The target is a leucine rich repeat protein from Slackia heliotrinireducens, possibly a single domain of it: MAPDRKPDIASADPQERELAARDDSLSADALRKASFDADADVRCTVANNPNTPIDALERLARDEDPDVREDAALRSELSARTLTELAADNHYSVRCAVAQNPNTPPEALRLLCDDEDPYVRLYVASHENTPIDVLKRLALSFDAHVRRTAEATLDTVLRAE

The starting design is an 80-residue minibinder: MRPLTPRDIRRELREAADRAKRRERRDLRGLAAVRRRLARRAARQSPSGFLVAVVEIFARRVLRRLGRWFARRRAWRRAR

Co-folded model of the target and the binder:
């Protein structure tokens, strides 16, 4: 079911709105409006749209749906303050997204290095902003993947100095 | 062939999920094939196992999101 016409952002069908929200030519105002869509998949699509304005992304980072927050957390445009707030998110997938974000500040990575979720710790171990003392601690981890990853990151960081 | 990145992994898994949505099928064989291909490539490239872990965690998230998407689609159709 792929109609010949362009998907309509105002459609009653949430699947059609989701497809329409992918359009890279949508205006900032259209994306702001779509960031309030009732359907979480539409809001996730807005969080992934390259043209979505920063004010909408910051709001989506506080969305009720953890999938929406996760997608927003991956955006490099998010502020350091918001990334630090998301480091305490209740959902592990959001915390994983924060640990993956290239702009996540060292302060947030310190909060995440002792995370209960091993994948969060693994991402912290691979992050270039992770403080050297934290990397040294992760290199002593009981988790072999975390340990080896932290060692590789330390090698990279120490060679650059 | 250029190195695989976490961004590449996320993109390819999402595209496979989007293909499943367009077909409106719960047959996930295409997604599973992409997952396996990415895992093999990640294993060759990542001496720490990091990229293999990235493939696994995102594949799990994509499957969860697809399940929710199909459920919301069914609910919408019933409400019409």
């Amino acid at each position: 079911m792929a109609p010949d016409r362009k998907p309509d952002i105002a459609s009653a069908d949430p699947q059609e709105r989701e497809l329409a929200a992918r359009d890279d030519s949508l205006s900032a105002d259209a994306l702001r409006k779509a960031s309030f869509d009732a359907d979480a998949d539409v809001r996730c699509t807005v969080a992934n749209n390259p043209n979505t304005p920063i004010d909408a992304l910051e709001r989506l980072a506080r969305d009720e749906d953890p999938d929406v927050r996760e997608d927003a957390a991956l955006r490099s445009e998010l502020s350091a303050r918001t990334l630090t707030e998301l480091a305490a998110d209740n959902h592990y997938s959001v915390r994983c997204a924060v640990a993956q974000n290239p702009n996540t500040p060292p302060e947030a990575l310190r909060l995440l290095c002792d995370d209960e979720d091993p994948y969060v710790r693994l991402y912290v171990a691979s992050h270039e902003n992770t403080p050297i003392d934290v990397l040294k601690r992760l290199a002593l981890s009981f988790d072999a993947h975390v340990r080896r990853t932290a060692e590789a990151t330390l090698d990279t960081v120490l060679r650059a100095e | 062939m250029r190195p695989l990145t976490p961004r590449d992994i996320r993109r390819e898994l999402r595209e496979a999920a989007d293909r499943a949505k367009r077909r409106e099928r719960r047959d996930l064989r295409g997604l599973a094939a992409v997952r396996r291909r990415l895992a093999r490539r990640a294993a060759r490239q990542s001496p720490s196992g990091f990229l293999v872990a990235v493939v696994e965690i995102f594949a799990r998230r994509v499957l969860r999101r697809l399940g929710r998407w199909f459920a919301r689609r069914r609910a919408w159709r019933r409400a019409r």

The site is mostly helical. On the target, Asp13, Gln15, Glu18 and Asp41 form a polar end, Asp65, Asp67, Glu70 and Asp71 an acidic middle, and Tyr119, Leu122 and Tyr123 a more hydrophobic end. The binder lays its arginine-rich third helix along this surface, with further contacts from its first helix and a loop.

All structures and binding effects here are computed, not measured. Each variant mutates the parent sequence, meaning the best binder so far.

## Variant 1: Arg14Lys, Arg65Phe

Binder Arg14 grazes target Asn48. Arg65 forms salt bridges with target Asp67, Glu70 and Asp71, and hydrogen bonds to the Asp67 backbone. Given these mutations, the model would expect greatly diminished binding.

No reliable pose emerges, and the parent stays. Lysine conserves charge, so the likelier cause is an uncharged ring among carboxylates, though neither change is tested alone.

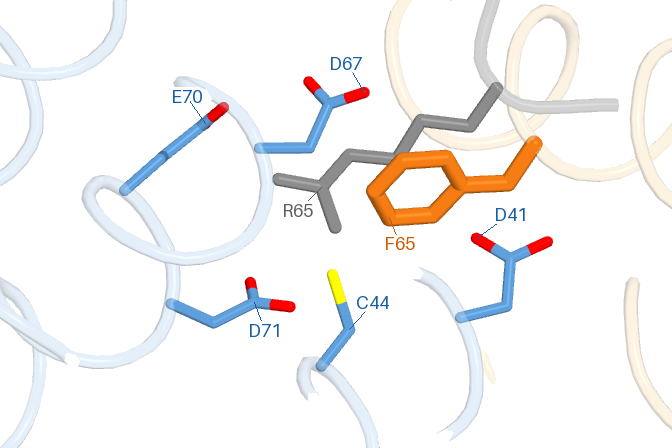
Arg65Phe near target Asp67, Glu70 and Asp71, with the old side chain gray, the new one orange and target residues blue. The close-ups each come from a single predicted structure, whose polar contacts are dashed; some don't hold up in repeat predictions, and the text doesn't count them.

## Variant 2: Lys21Gln, Glu24Pro, Arg61Trp

Binder Lys21 pairs with target Glu18, loop residue Glu24 brushes target Gln15, and Arg61 pairs with target Glu70. Adding these mutations should make binding much weaker.

The complex cannot be modelled with confidence, so they are dropped. Lost charge pairing, tryptophan's bulk and proline's rigidity could all contribute.

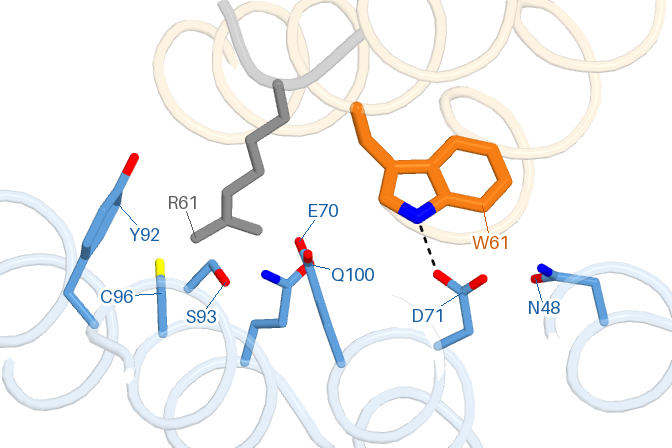
Arg61Trp near target Glu70, Tyr92 and Ser93.

## Variant 3: Ile57Tyr, Arg73Tyr

Binder Ile57 rests on target Tyr119, while Arg73 pairs with target Asp13 and hydrogen bonds to Gln15. For this variant, predicted association is on par with the parent sequence, which is kept.

Tyr57 packs against target Cys96 and Tyr119 and hydrogen bonds to Glu70. Tyr73 still leans on target Gln15 but loses arginine's polar bonds. Gains and losses may cancel.

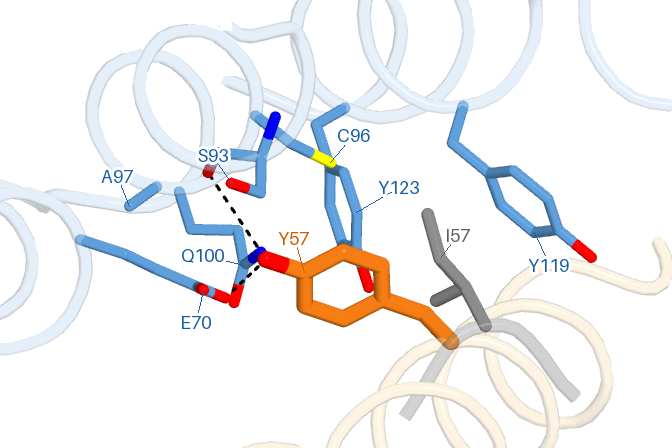
Ile57Tyr near target Glu70, Cys96 and Tyr119.

## Variant 4: Arg60Pro, Arg73Ala

Binder Arg60 lightly touches target Tyr92 and Tyr119, and Arg73 engages target Asp13 and Gln15. Given this pair, the model would expect sharply diminished binding.

There is no dependable pose, and the parent stands. Proline lacks the amide hydrogen a helix needs and may distort the third helix, while alanine gives up arginine's reach.

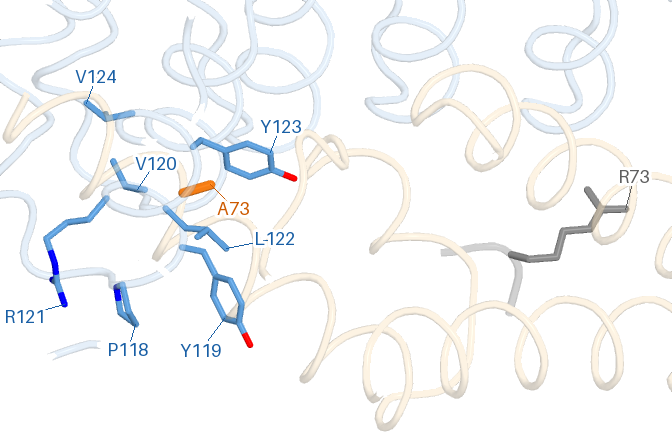
Arg73Ala, with the variant laid onto the earlier design's pose and target Tyr119, Leu122 and Tyr123 drawn.

## Variant 5: Lys21Tyr, Phe58Tyr, Arg65His

Binder Lys21 pairs with target Glu18, Phe58 lies against target Gln100, and Arg65 sits in the acidic middle. Adding these mutations should make binding far weaker.

The pose is uncertain, and none is kept. Histidine is shorter than arginine and mostly neutral, so it probably serves the carboxylates poorly, although either tyrosine may also matter.

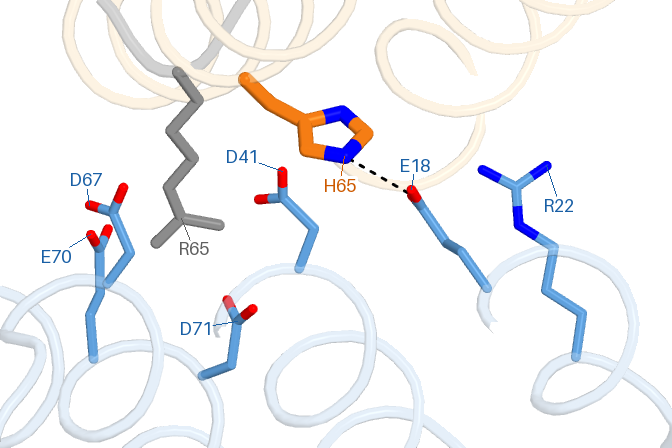
Arg65His near target Asp67, Glu70 and Asp71.

## Variant 6: Arg14Val, Arg68Met

Binder Arg14 skims target Asn48, and Arg68 forms salt bridges with target Asp65 and Asp67. For this variant, predicted association is disfavored relative to the parent sequence, which remains.

Neither new residue holds a steady contact, and binder Arg10 loses its hydrogen bond to target Gln100. Removing positive charge from both helices may be the cost, but the shares cannot be separated.

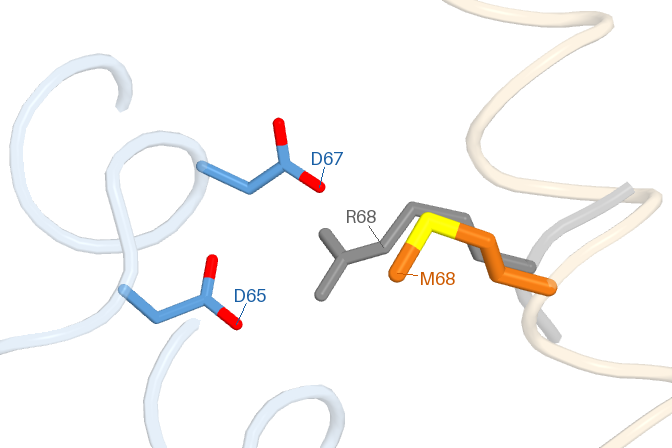
Arg68Met near target Asp65 and Asp67.

## Variant 7: Arg61Leu, Arg72Asn

Binder Arg61 pairs with target Glu70, and Arg72 with target Asp41. Given these mutations, the model would expect strongly diminished binding.

No trustworthy pose results, and both are discarded. Shorter, neutral side chains cannot form these salt bridges, which plausibly help position the helix.

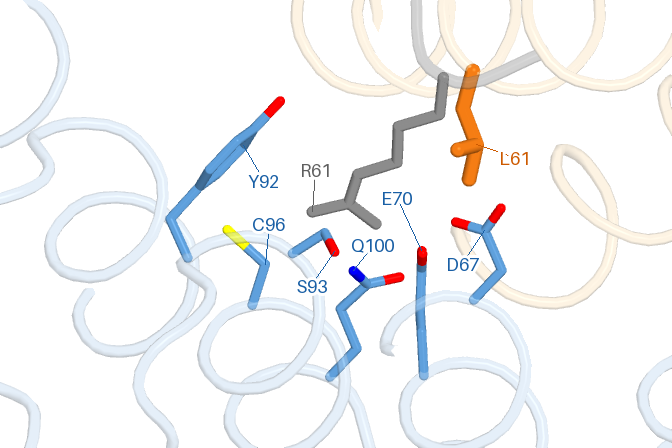
Arg61Leu near target Asp67, Glu70 and Tyr92.

## Variant 8: Arg7Glu, Ile57Val

Binder Arg7 has no lasting target contact, and Ile57 rests on target Tyr119. Adding these mutations should make binding much tighter, and this variant becomes the parent sequence.

Val57 packs against both target Tyr119 and Tyr123. Binder Arg60 settles onto target Tyr92 and Tyr119, and Arg64 gains a salt bridge with target Glu70, though Arg10 leaves target Leu74 and Gln100. Valine may let the helix seat differently. Glu7 makes no steady contact but could ease repulsion within this very basic binder, so credit remains unassigned.

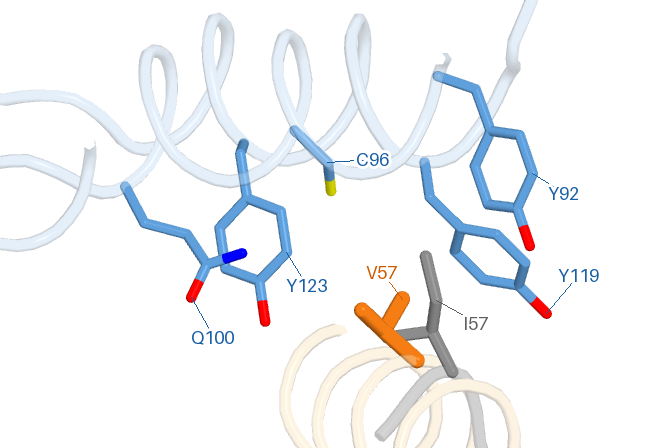
Ile57Val near target Tyr92, Tyr119 and Tyr123.

## Variant 9: Phe50Thr, Val54Ala, Arg68Gly

Binder Phe50 packs against target Leu122, Tyr123 and Ser126, Val54 against target Tyr123, and Arg68 pairs with target Asp65 and Asp67. For this variant, predicted association matches the parent sequence, which is retained.

Thr50 still touches target Leu122, and both Thr50 and Ala54 make backbone hydrogen bonds with target Tyr123. Gly68 loses the salt bridges, while binder Arg10 and Arg14 gain hydrogen bonds to target Gln100 and Asn48. These may compensate. Arg68 thus looks dispensable here, which cautions against blaming it alone for variant 6.

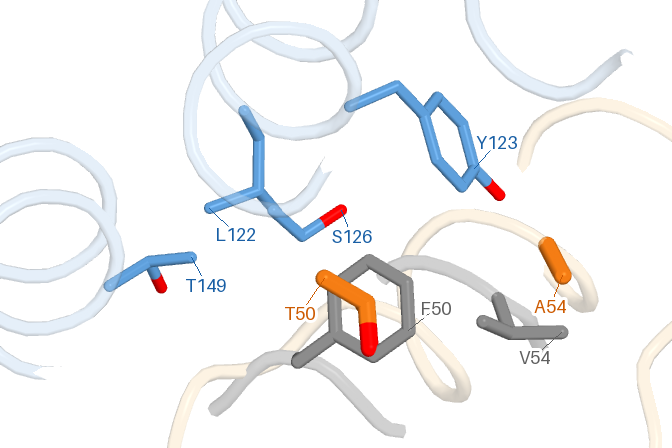
Phe50Thr and Val54Ala near target Leu122, Tyr123 and Ser126.

## Variant 10: Ala53Leu, Val57Gln

Binder Ala53 touches target Tyr119, and Val57 touches target Tyr119 and Tyr123. Given these mutations, the model would expect essentially unaltered binding, so the parent stays.

Leu53 extends to target Leu122 and His145, and Gln57 hydrogen bonds to target Tyr123. However, binder Arg60 loses its packing on the target's tyrosines and Arg64 its bridge to target Glu70, perhaps offsetting the gains.

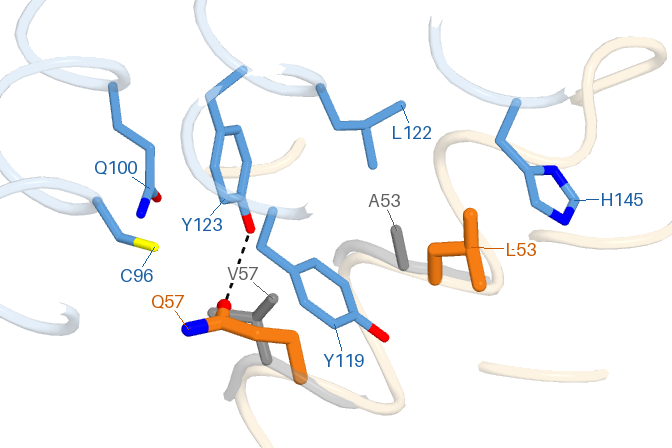
Val57Gln and Ala53Leu near target Tyr119, Leu122, Tyr123 and His145.

## Variant 11: Glu56Asp, Arg60Asp, Arg72Ser

Binder Glu56 grazes target Tyr119. Arg60 packs against target Tyr92 and Tyr119 and pairs with Asp117, while Arg72 pairs with target Asp41. Adding these mutations should make binding much weaker, and they are set aside.

Asp56 remains peripheral, but Asp60 and Ser72 have no steady partners. The lost salt bridges, and a negative charge placed near target Asp117, are likely causes.

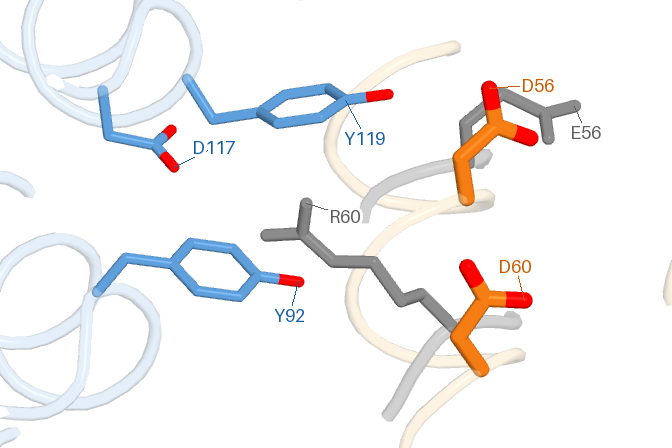
Arg60Asp and Glu56Asp near target Tyr92, Asp117 and Tyr119.

## Variant 12: Ser48Thr, Arg72Glu

Binder loop residue Ser48 makes a backbone hydrogen bond with target His145 and touches Arg148, and Arg72 pairs with target Asp41. For this variant, predicted association is strongly disfavored relative to the parent sequence.

The binder finds no convincing pose, and the parent is unchanged. Repulsion between Glu72 and target Asp41 is a reasonable inference, though threonine may contribute.

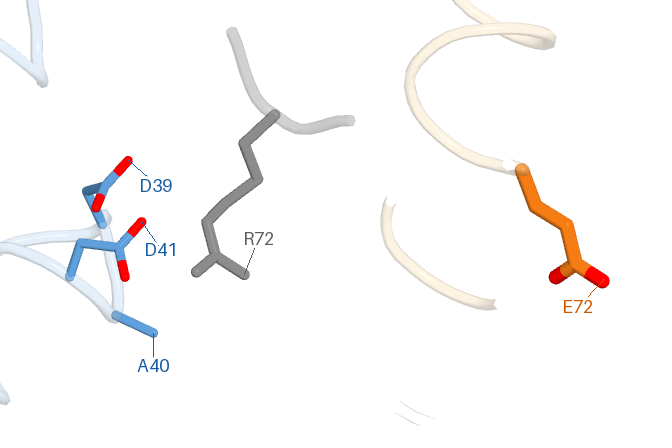
Arg72Glu near target Asp39 and Asp41, with the variant laid onto the earlier design's pose.

## Variant 13: Phe50His, Arg61Gln, Arg65Ile

Binder Phe50 covers the hydrophobic end, while Arg61 and Arg65 share target Glu70 and Asp71, with Arg65 also holding Asp67. Given these mutations, the model would expect severely diminished binding.

Placement is unreliable, and none is adopted. Since position 50 tolerates threonine in variant 9, suspicion falls mainly on losing both arginines from the acidic middle.

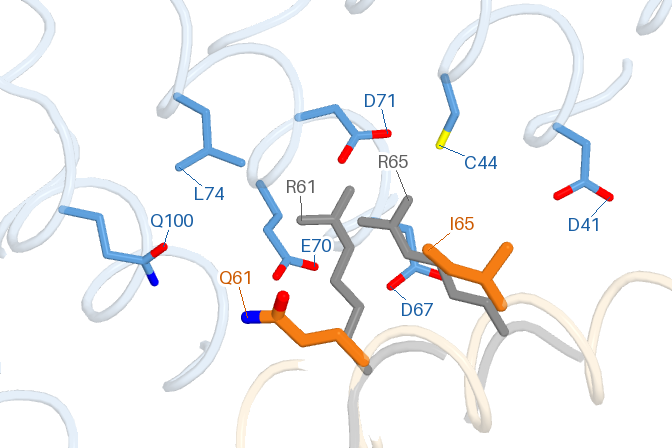
Arg65Ile and Arg61Gln near target Asp67, Glu70 and Asp71, with the variant laid onto the earlier design's pose.

## Variant 14: Arg10Ala, Arg73Asn

Binder Arg10 now only brushes target Gln100, and Arg73 engages target Asp13 and Gln15. Adding these mutations should make binding weaker, so the parent is kept.

Ala10 has no steady contact. Asn73 preserves the hydrogen bond to target Gln15 but not the packing or the Asp13 salt bridge. Binder Asp18, Lys21 and Arg61 also lose salt bridges, suggesting a wider shift that the local contacts do not explain.

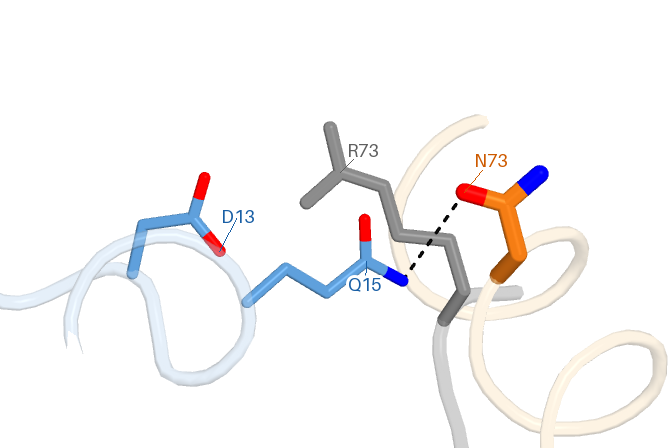
Arg73Asn near target Asp13 and Gln15.

## Variant 15: Pro6Leu, Ser48Asn, Val57Gln

Binder Pro6 has no steady contact, Ser48 touches target His145 and Arg148, and Val57 packs against target Tyr119 and Tyr123. For this variant, predicted association is favored over the parent sequence, and all three mutations are carried forward.

Gln57 keeps both tyrosine contacts and adds a hydrogen bond to target Tyr123. Leu6 and Asn48 only skim the target, while binder Arg10 regains target Leu74 and Gln100. Glutamine seems to suit the tyrosines' mix of ring and hydroxyl, but it brings no net gain in variant 10, so its companions may matter too.

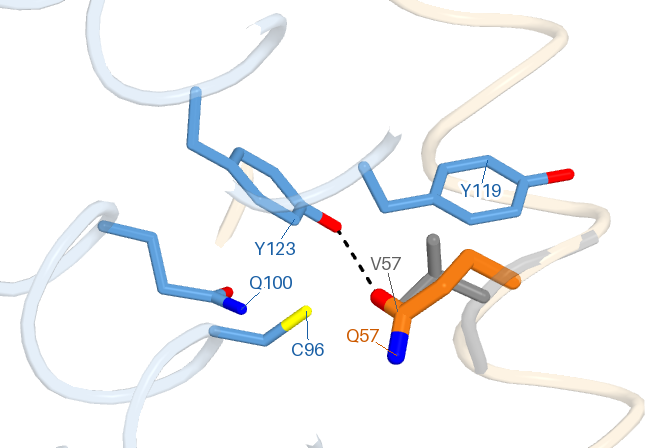
Val57Gln near target Gln100, Tyr119 and Tyr123.

## The resulting design

The best design carries Pro6Leu, Arg7Glu, Ser48Asn and Ile57Gln: MRPLTLEDIRRELREAADRAKRRERRDLRGLAAVRRRLARRAARQSPNGFLVAVVEQFARRVLRRLGRWFARRRAWRRAR

It is predicted to bind far better than the start, with a confidently modelled interface.

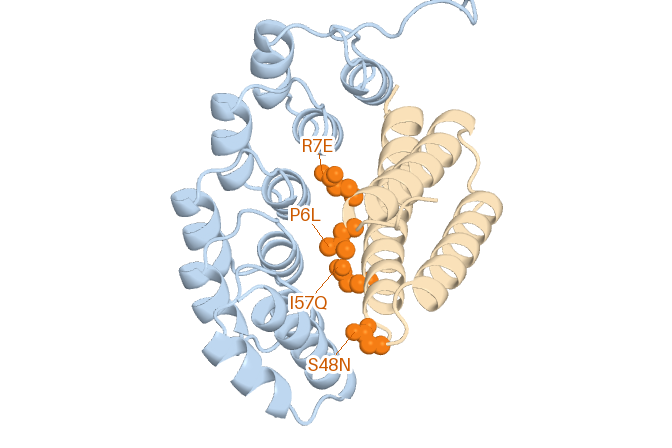
The whole final complex, with the target pale blue, the binder pale orange and side chains that differ from the start as orange spheres.

## What this target wants

The predictions favor long, positive side chains along the binder's third helix: Arg61 and Arg65 for target Asp67, Glu70 and Asp71, and Arg72 for target Asp41. Every variant replacing one of these fares far worse, as do both replacing Arg60, though always alongside other mutations. Binder Arg68 and Arg73 are more negotiable. Binder Trp69 and Trp76 pack against the polar end but are untested.

At the hydrophobic end, the predictions favor valine or glutamine at binder position 57, reaching both target Tyr119 and Tyr123. Binder Phe50 and Val54 add packing, yet smaller residues are tolerated, and extra bulk at 53 or 57 brings no evident gain.

The changes to avoid are neutral replacements for the central arginines, acidic residues at binder positions 60 and 72, and proline within the third helix.